Target, an SCO family protein from Myxococcota: MSQSESVGAATAPDEDAFARARMPPPEERGNWLRRLFVRYPWHLSAVVGILCITWYGLRNRHIPEPPEVMFQVPAFSLVDQDGAVFSAETMQGDVWIASFFFTSCPSICPRITKAMMELQAKLDEADVPVRLVSFSVDPENDTPEVLKRYANTAGADEQRWRFVTGPRAEMESLVVGGFKTAMDPKEREGSVGMFDIAHTTKLVLIDRDGGVRGYYNTDPEGLDEVFHRSQHVLRAR

Starting binder, a nanobody numbered sequentially along its chain: QVQLQESGGGLVQAGGSLRLSCAASGSDVIFEGMGWYRQAPGKQREFVAISLPTGTYYAGSVKGRFTISRDNAKNTVYLQMNSLEPEDTAVYYCNVAEGKSQYWGQGTQVTVSA

Computed backbone of the complex, before any changes:
């Protein structure tokens, strides 16, 4: 009985044997990571170095927490320079910075107004959606029309910066019972009435929900700090 | 949608009186502020008076002559104008406010003859 494997037992290897011989050894396939490190050591080191630098930079990216809420601005109803209602609800959903002034103030309030003008310019340049509010502590003399002229002289952007007056008793309740109460005792020492808050030359940062987040000076460092802290408060929600 | 209907304007001699009314409809809420503005020919619109939850507030030029009041049950604000002067001649506008929203009337003409 002649078998298919007779004298032709010297038949050439099948094509599967040829294909198997050309394959790399199984050990080499399992060690492809080692072969990469041997073949491209400097390129892989550069890639790893770049990834480490990127990871380190991303991990060290520090976004400061916004300042803690000190208290809530109480409910109030006042009027702006256009005679429109200005209340706590008017500012709901907005981050804003408050100042205190009066138009007949000979020395301190021009500096406060100049600081607010500078802050407006910084916010406009950076396209930061933070609002500005200046409360008159002399509302009997600072009528809406007086405030409108004052705002125009200051170059106020009326969409960003509002000037606020209204009933004296309401303003006094807001200033004395609210904004002054949360001030550092040292900063309000000797300050009794509503009128004296302008002398502190402080700016107040208020969040979207009416939470007071801090008090800041009107010097260049204070303006820089409130400018950045307001952005942290914007991002907090 | 809030709708404002002003009424009570007209012609009056100096020293006379008028009572303006502004009824708000299309909302069941009580507005935070209800007030009056005026615009004389060739002048900018100016504040006259406002009724707030905590009180009333008047422009200096009308204080003592004008009285603002409101009836929350009717969503209506009134302006009683006494001792009228020719300088009071203007279109009077009603304004109401709720939260961030402001609503304006179409205006009513008040003319004070010398």
């Amino acid at each position: 009985m002649s078998q298919s494997e007779s004298v032709g037992a010297a038949t050439a290897p099948d094509e599967d044997a040829f294909a198997r011989a050309r394959m790399p050894p199984p050990e080499e396939r399992g060690n492809w990571l080692r072969r990469l490190f041997v073949r491209y050591p400097w390129h892989l080191s550069a890639v790893v170095g770049i990834l480490c630098i990127t990871w380190y930079g991303l991990r060290n990216r520090h976004i400061p927490e916004p300042p803690e809420v000190m208290f809530q601005v109480p409910a109030f109803s006042l009027v702006d320079q256009d005679g429109a209602v200005f209340s706590a609800e008017t500012m709901q959903g907005d981050v804003w910075i408050a100042s205190f002034f009066f138009t007949s103030c000979p020395s301190i309030c021009p500096r406060i107004t100049k600081a607010m003008m500078e802050l407006q310019a910084k916010l406009d340049e950076a396209d930061v959606p933070v609002r500005l509010v200046s409360f008159s502590v002399d509302p009997e003399n600072d009528t809406p029309e007086v405030l409108k002229r004052y705002a125009n002289t200051a170059g106020a952007d009326e969409q960003r910066w509002r000037f606020v007056t209204g009933p004296r008793a309401e303003m006094e309740s807001l200033v004395v019972g609210g904004f002054k109460t949360a001030m550092d005792p040292k900063e309000r020492e000797g300050s009794v009435g509503m009128f004296d808050i302008a002398h502190t030359t402080k700016l107040v940062l208020i969040d979207r929900d009416g939470g007071v987040r801090g008090y800041y000076n009107t010097d260049p460092e204070g303006l820089d700090e409130v400018f950045h802290r307001s952005q942290h408060v914007l991002r907090a929600r | 949608q809030v709708q404002l209907q002003e009424s009570g304007g007209g012609l009056v001699q100096a020293g006379g009186s008028l009572r303006l009314s502004c009824a708000a409809s299309g909302s069941d809420v009580i507005f935070e502020g209800m007030g009056w503005y005026r615009q004389a020919p060739g002048k900018q619109r100016e504040f006259v008076a406002i009724s707030l939850p905590t009180g009333t507030y008047y422009a200096g030029s009308v204080k003592g002559r004008f009285t603002i009041s409101r009836d929350n049950a009717k969503n209506t604000v009134y302006l009683q104008m006494n001792s009228l002067e020719p300088e009071d001649t203007a279109v009077y506008y009603c304004n109401v406010a709720e939260g961030k929203s402001q609503y304006w009337g179409q205006g009513t003409q008040v003319t004070v003859s010398a």

The target site centers on strand residues S77, L78, V79, G83 and V85, bordered by P144, P167 and the acidic E145 and E170. Every structure and binding outcome here is predicted, not measured.

## A97->M

The binder's A97, in CDR3, rests against target V85. Is methionine here enhancing, neutral or detrimental for affinity? Strongly detrimental, by prediction. No reliable pose emerges, perhaps because the longer side chain has no room.

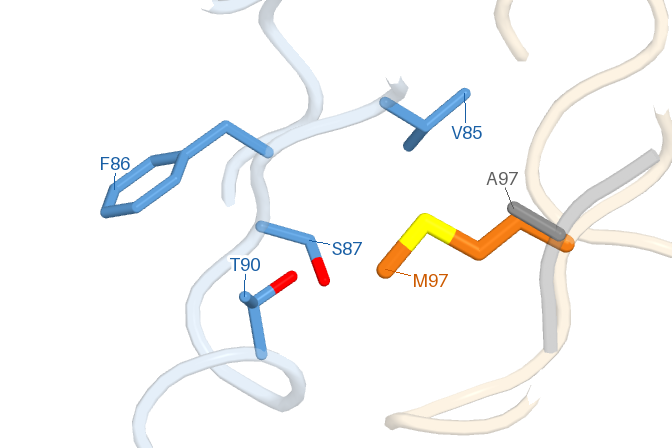
A97->M near target V85, F86, S87 and T90, with the old side chain gray, the new one orange and target residues blue. Only one of the repeated predictions is pictured each time, with dashes for its possible hydrogen bonds; only those that persist from model to model count as bonds in the text.

## T54->R

T54, in CDR2, touches and hydrogen-bonds to target E170. Could arginine weaken the interaction? Unlikely; it is predicted to strengthen it, and this variant becomes the running best. R54 forms a salt bridge with E170 and reaches A75, F76 and S77, so both charge and length probably help.

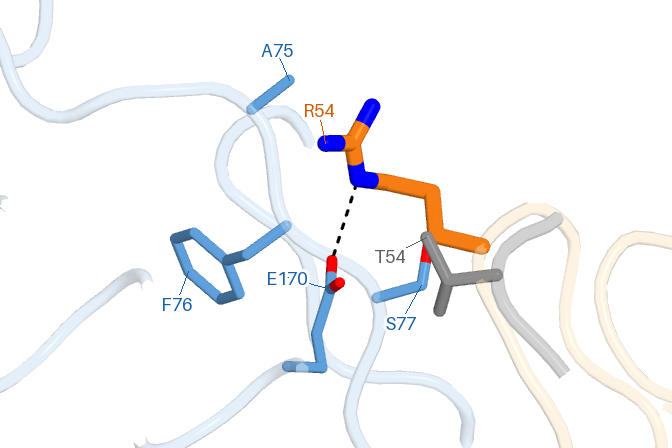
T54->R with target A75, F76, S77 and E170.

## G33->A

G33, in CDR1, only grazes target V85. Is alanine a gain or a loss for binding? A predicted loss. The methyl group meets V85, but binder E32 loses V85 and binder L52 loses V79, suggesting that even slight bulk displaces neighbors.

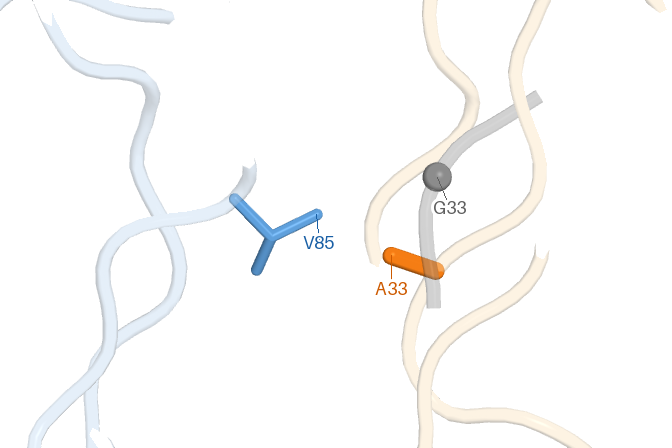
G33->A with target V85.

## L52->D + G55->R

In CDR2, L52 lies against target S77, L78, V79 and P167, while G55 brushes P167. Would these substitutions hurt binding? Yes, they are predicted to hurt badly, leaving no dependable pose. Burying aspartate on a largely nonpolar patch could be costly, as could crowding position 55; the pair cannot separate these effects.

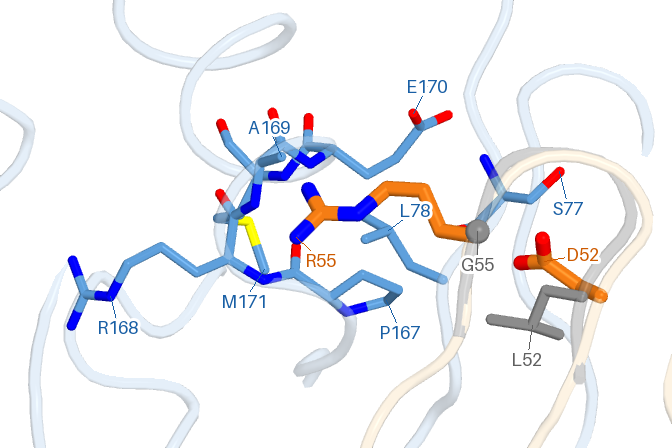
L52->D + G55->R laid onto the earlier pose, near target S77, L78, P167 and E170.

## R54->K

Binder R54 pairs with target E170 and touches A75, F76 and S77. Does lysine help or hurt? Neither, in the model, so arginine stays. The pose shifts and K54 touches only E170, without a salt bridge. A long, positive side chain near that acid may matter more than exact pairing.

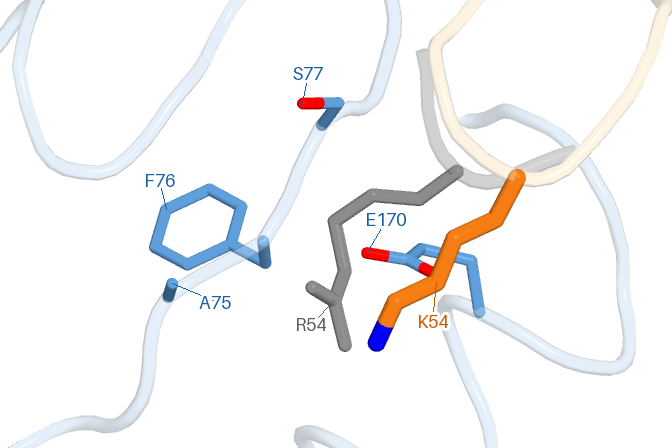
R54->K with target A75, F76, S77 and E170.

## E32->L + Y57->V

E32, in CDR1, contacts target V85. Y57, in CDR2, covers V79, P139 and T165 through P167, hydrogen-bonding to T165 and the P139 backbone. Is the pair enhancing, neutral or detrimental? Enhancing, by prediction, and both substitutions join the running best.

In a shifted pose, L32 touches S77 and V85, while V57 sits against V79, P144, G166 and P167. Binder R54 trades F76 and S77 for a hydrogen bond to S173. Nonpolar fit may outweigh tyrosine's lost bonds, though neither substitution can be credited alone.

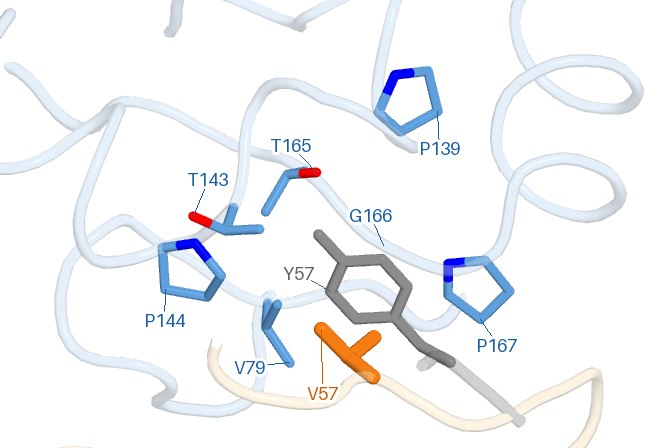
Y57->V with target V79, P139, P144, T165 and P167.

## I50->Q

I50, in CDR2, presses on target V79. Could glutamine weaken the interaction? Yes, the prediction is far weaker, with no trustworthy pose. A polar amide is probably a poor partner for valine's hydrocarbon side chain.

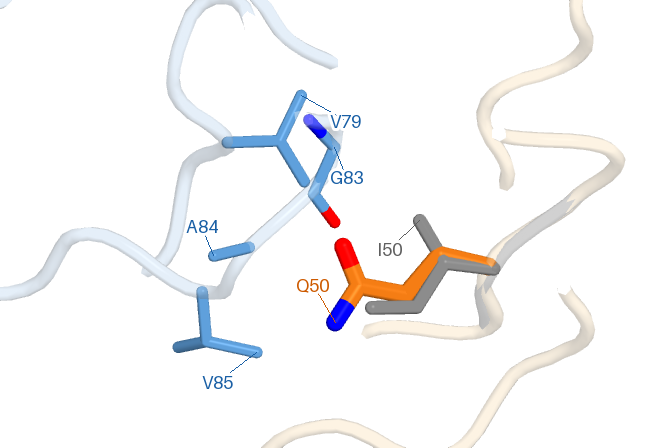
I50->Q laid onto the earlier pose, near target V79, G83, A84 and V85.

## R54->T

Binder R54 now bonds with target E170 and S173. Is returning to threonine a gain or a loss? A large predicted loss, and no convincing pose remains. Threonine was tolerated at the start, so the shifted interface may depend more on a long, positive side chain.

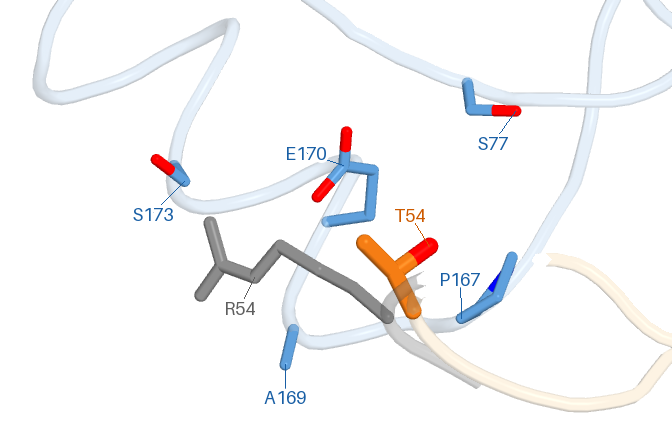
R54->T with target S77, P167, E170 and S173.

## G55->Q

Binder G55 lies at the edge of target P167. Would glutamine hurt binding? Yes, it is predicted to hurt greatly, and the binder finds no settled pose. The loop may need glycine's small size or its unusual backbone freedom.

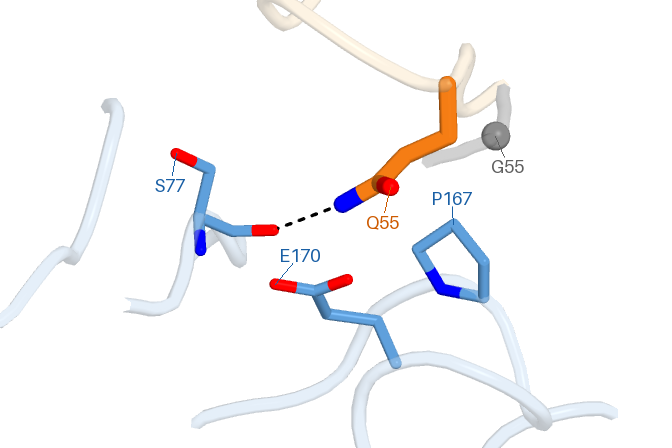
G55->Q with target S77, P167 and E170.

## E98->I

E98, in CDR3, makes no consistent contact with the target. Does isoleucine help or hurt? It is predicted to help, and enters the running best. I98 makes no lasting contact either, and binder R54 loses its bond to S173, so contacts do not explain the gain. Removing negative charge near an acidic target is one possibility.

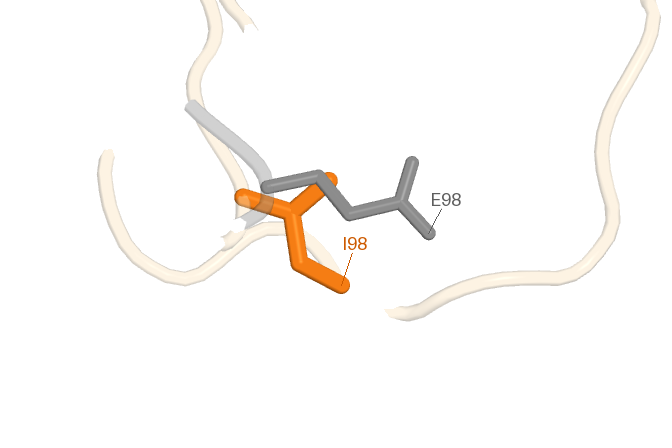
E98->I, with no target residue close enough to draw.

## I50->F + Y58->W

In CDR2, I50 contacts target V79, and Y58 skims T143 and P144. Are larger aromatics enhancing, neutral or detrimental? Strongly detrimental, the model suggests. F50 meets V85 instead of V79, binder L52 also loses V79, and W58 adds no contact. Bulk may disrupt the packing around V79, though either substitution could be responsible.

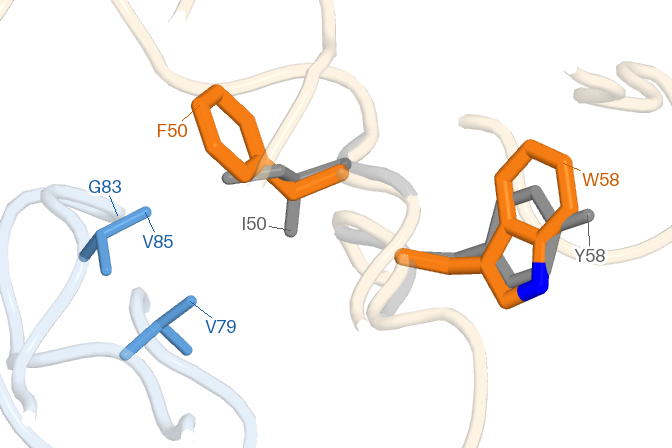
I50->F + Y58->W with target V79, G83 and V85.

## G55->P + A59->M

Binder G55 and A59 make only glancing contact with target P167 and E145, respectively. Could these substitutions weaken the interaction? Yes, severely by prediction, with no credible pose. Proline's rigid backbone fits the idea that this loop needs glycine, but methionine's share is unknown.

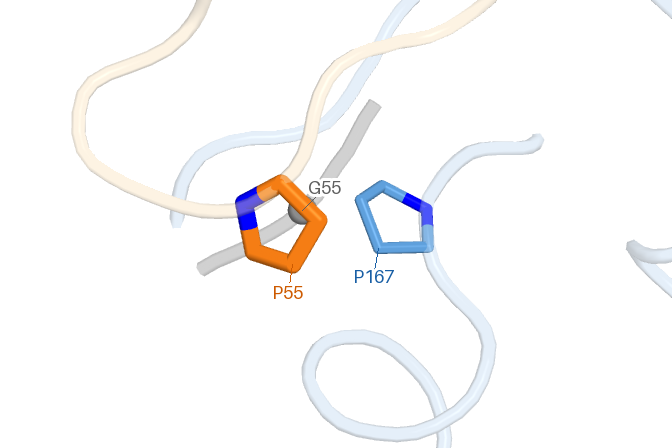
G55->P with target P167.

## R54->T + V57->L

Binder R54 forms its salt bridge with target E170, and V57 touches V79, P144, G166 and P167. Is this variant a gain or a loss? A large computed loss. T54 still touches E170 but cannot form the bridge, while L57 loses V79 and P144. R54->T was already damaging alone, so leucine's effect is uncertain.

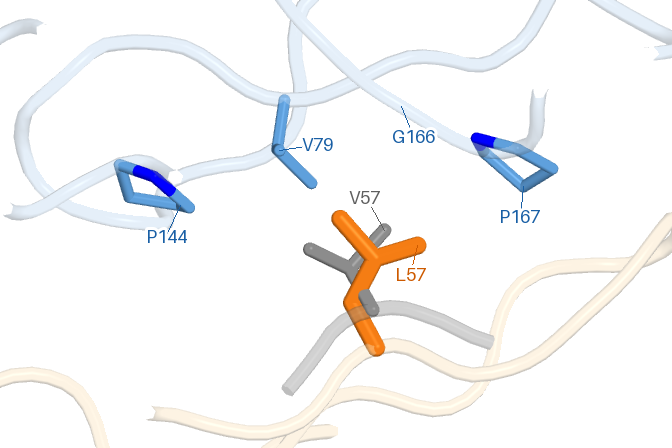
V57->L with target V79, P144, G166 and P167.

## G55->T + Y58->W

Binder G55 sits just beside target P167, and Y58 beside T143 and P144. Would this pair hurt binding? Yes, the expected harm is large. T55 now presses on P167, but W58 has no stable contact, binder I50 slips from V79 to V85, and R54 stops packing against E170. A side chain at 55 may push CDR2 out of place, though tryptophan could contribute.

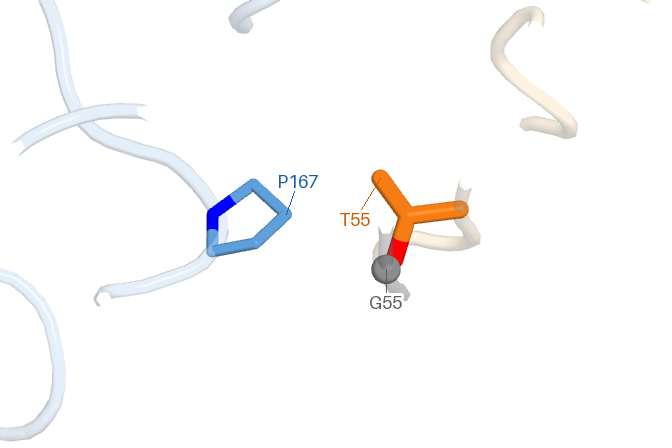
G55->T with target P167.

## I50->L + A97->L

Binder I50 touches target V79, and A97 touches V85. Do two leucines help or hurt? They are predicted to hurt greatly. Both keep those partners, and L50 and L52 also reach V85, but binder L32 loses S77 and V85. Crowding around V85 is plausible, echoing A97->M, although the two substitutions are not separated.

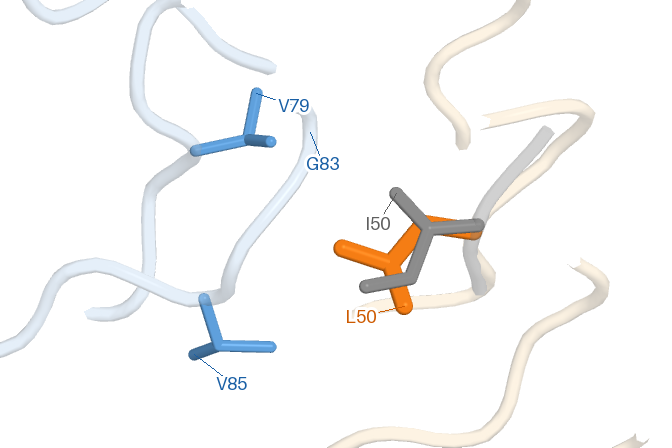
I50->L with target V79, G83 and V85.

## A97->S

Binder A97 still rests on target V85. Is serine enhancing, neutral or detrimental? About neutral, by prediction, so alanine stays. S97 keeps the same contact, suggesting that size matters more here than polarity.

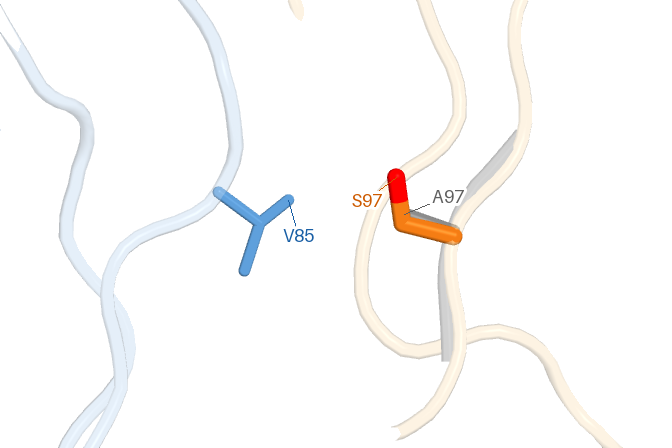
A97->S with target V85.

## What the target favors

The best design carries E32->L + T54->R + Y57->V + E98->I. Its interface is modelled with confidence, and its predicted binding is far better than the start's.

Final binder: QVQLQESGGGLVQAGGSLRLSCAASGSDVIFLGMGWYRQAPGKQREFVAISLPRGTVYAGSVKGRFTISRDNAKNTVYLQMNSLEPEDTAVYYCNVAIGKSQYWGQGTQVTVSA

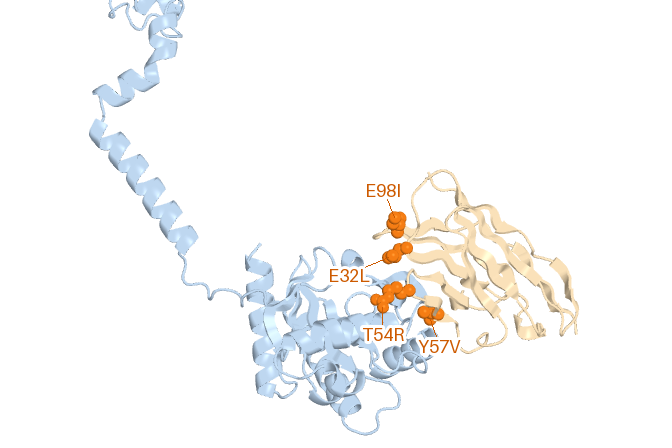
The final complex, with the target pale blue, the binder pale orange and side chains changed from the start as orange spheres.

The predictions favor closely fitted nonpolar side chains over the target's strands: binder I50, L52 and V57 around V79, and L32 beside V85. At the edge, they favor a long, positive residue at 54 facing E170. Isoleucine is preferred to glutamate at 98, apparently indirectly. Binder Y37, F47, G60, K63 and K100 add contacts but were never varied.

The predictions also favor staying small where space seems tight, with glycine at 33 and 55 and alanine or serine at 97. They argue against a polar amide at 50, a return to threonine at 54, and added bulk beside target V85 or P167, even when that bulk makes a new contact.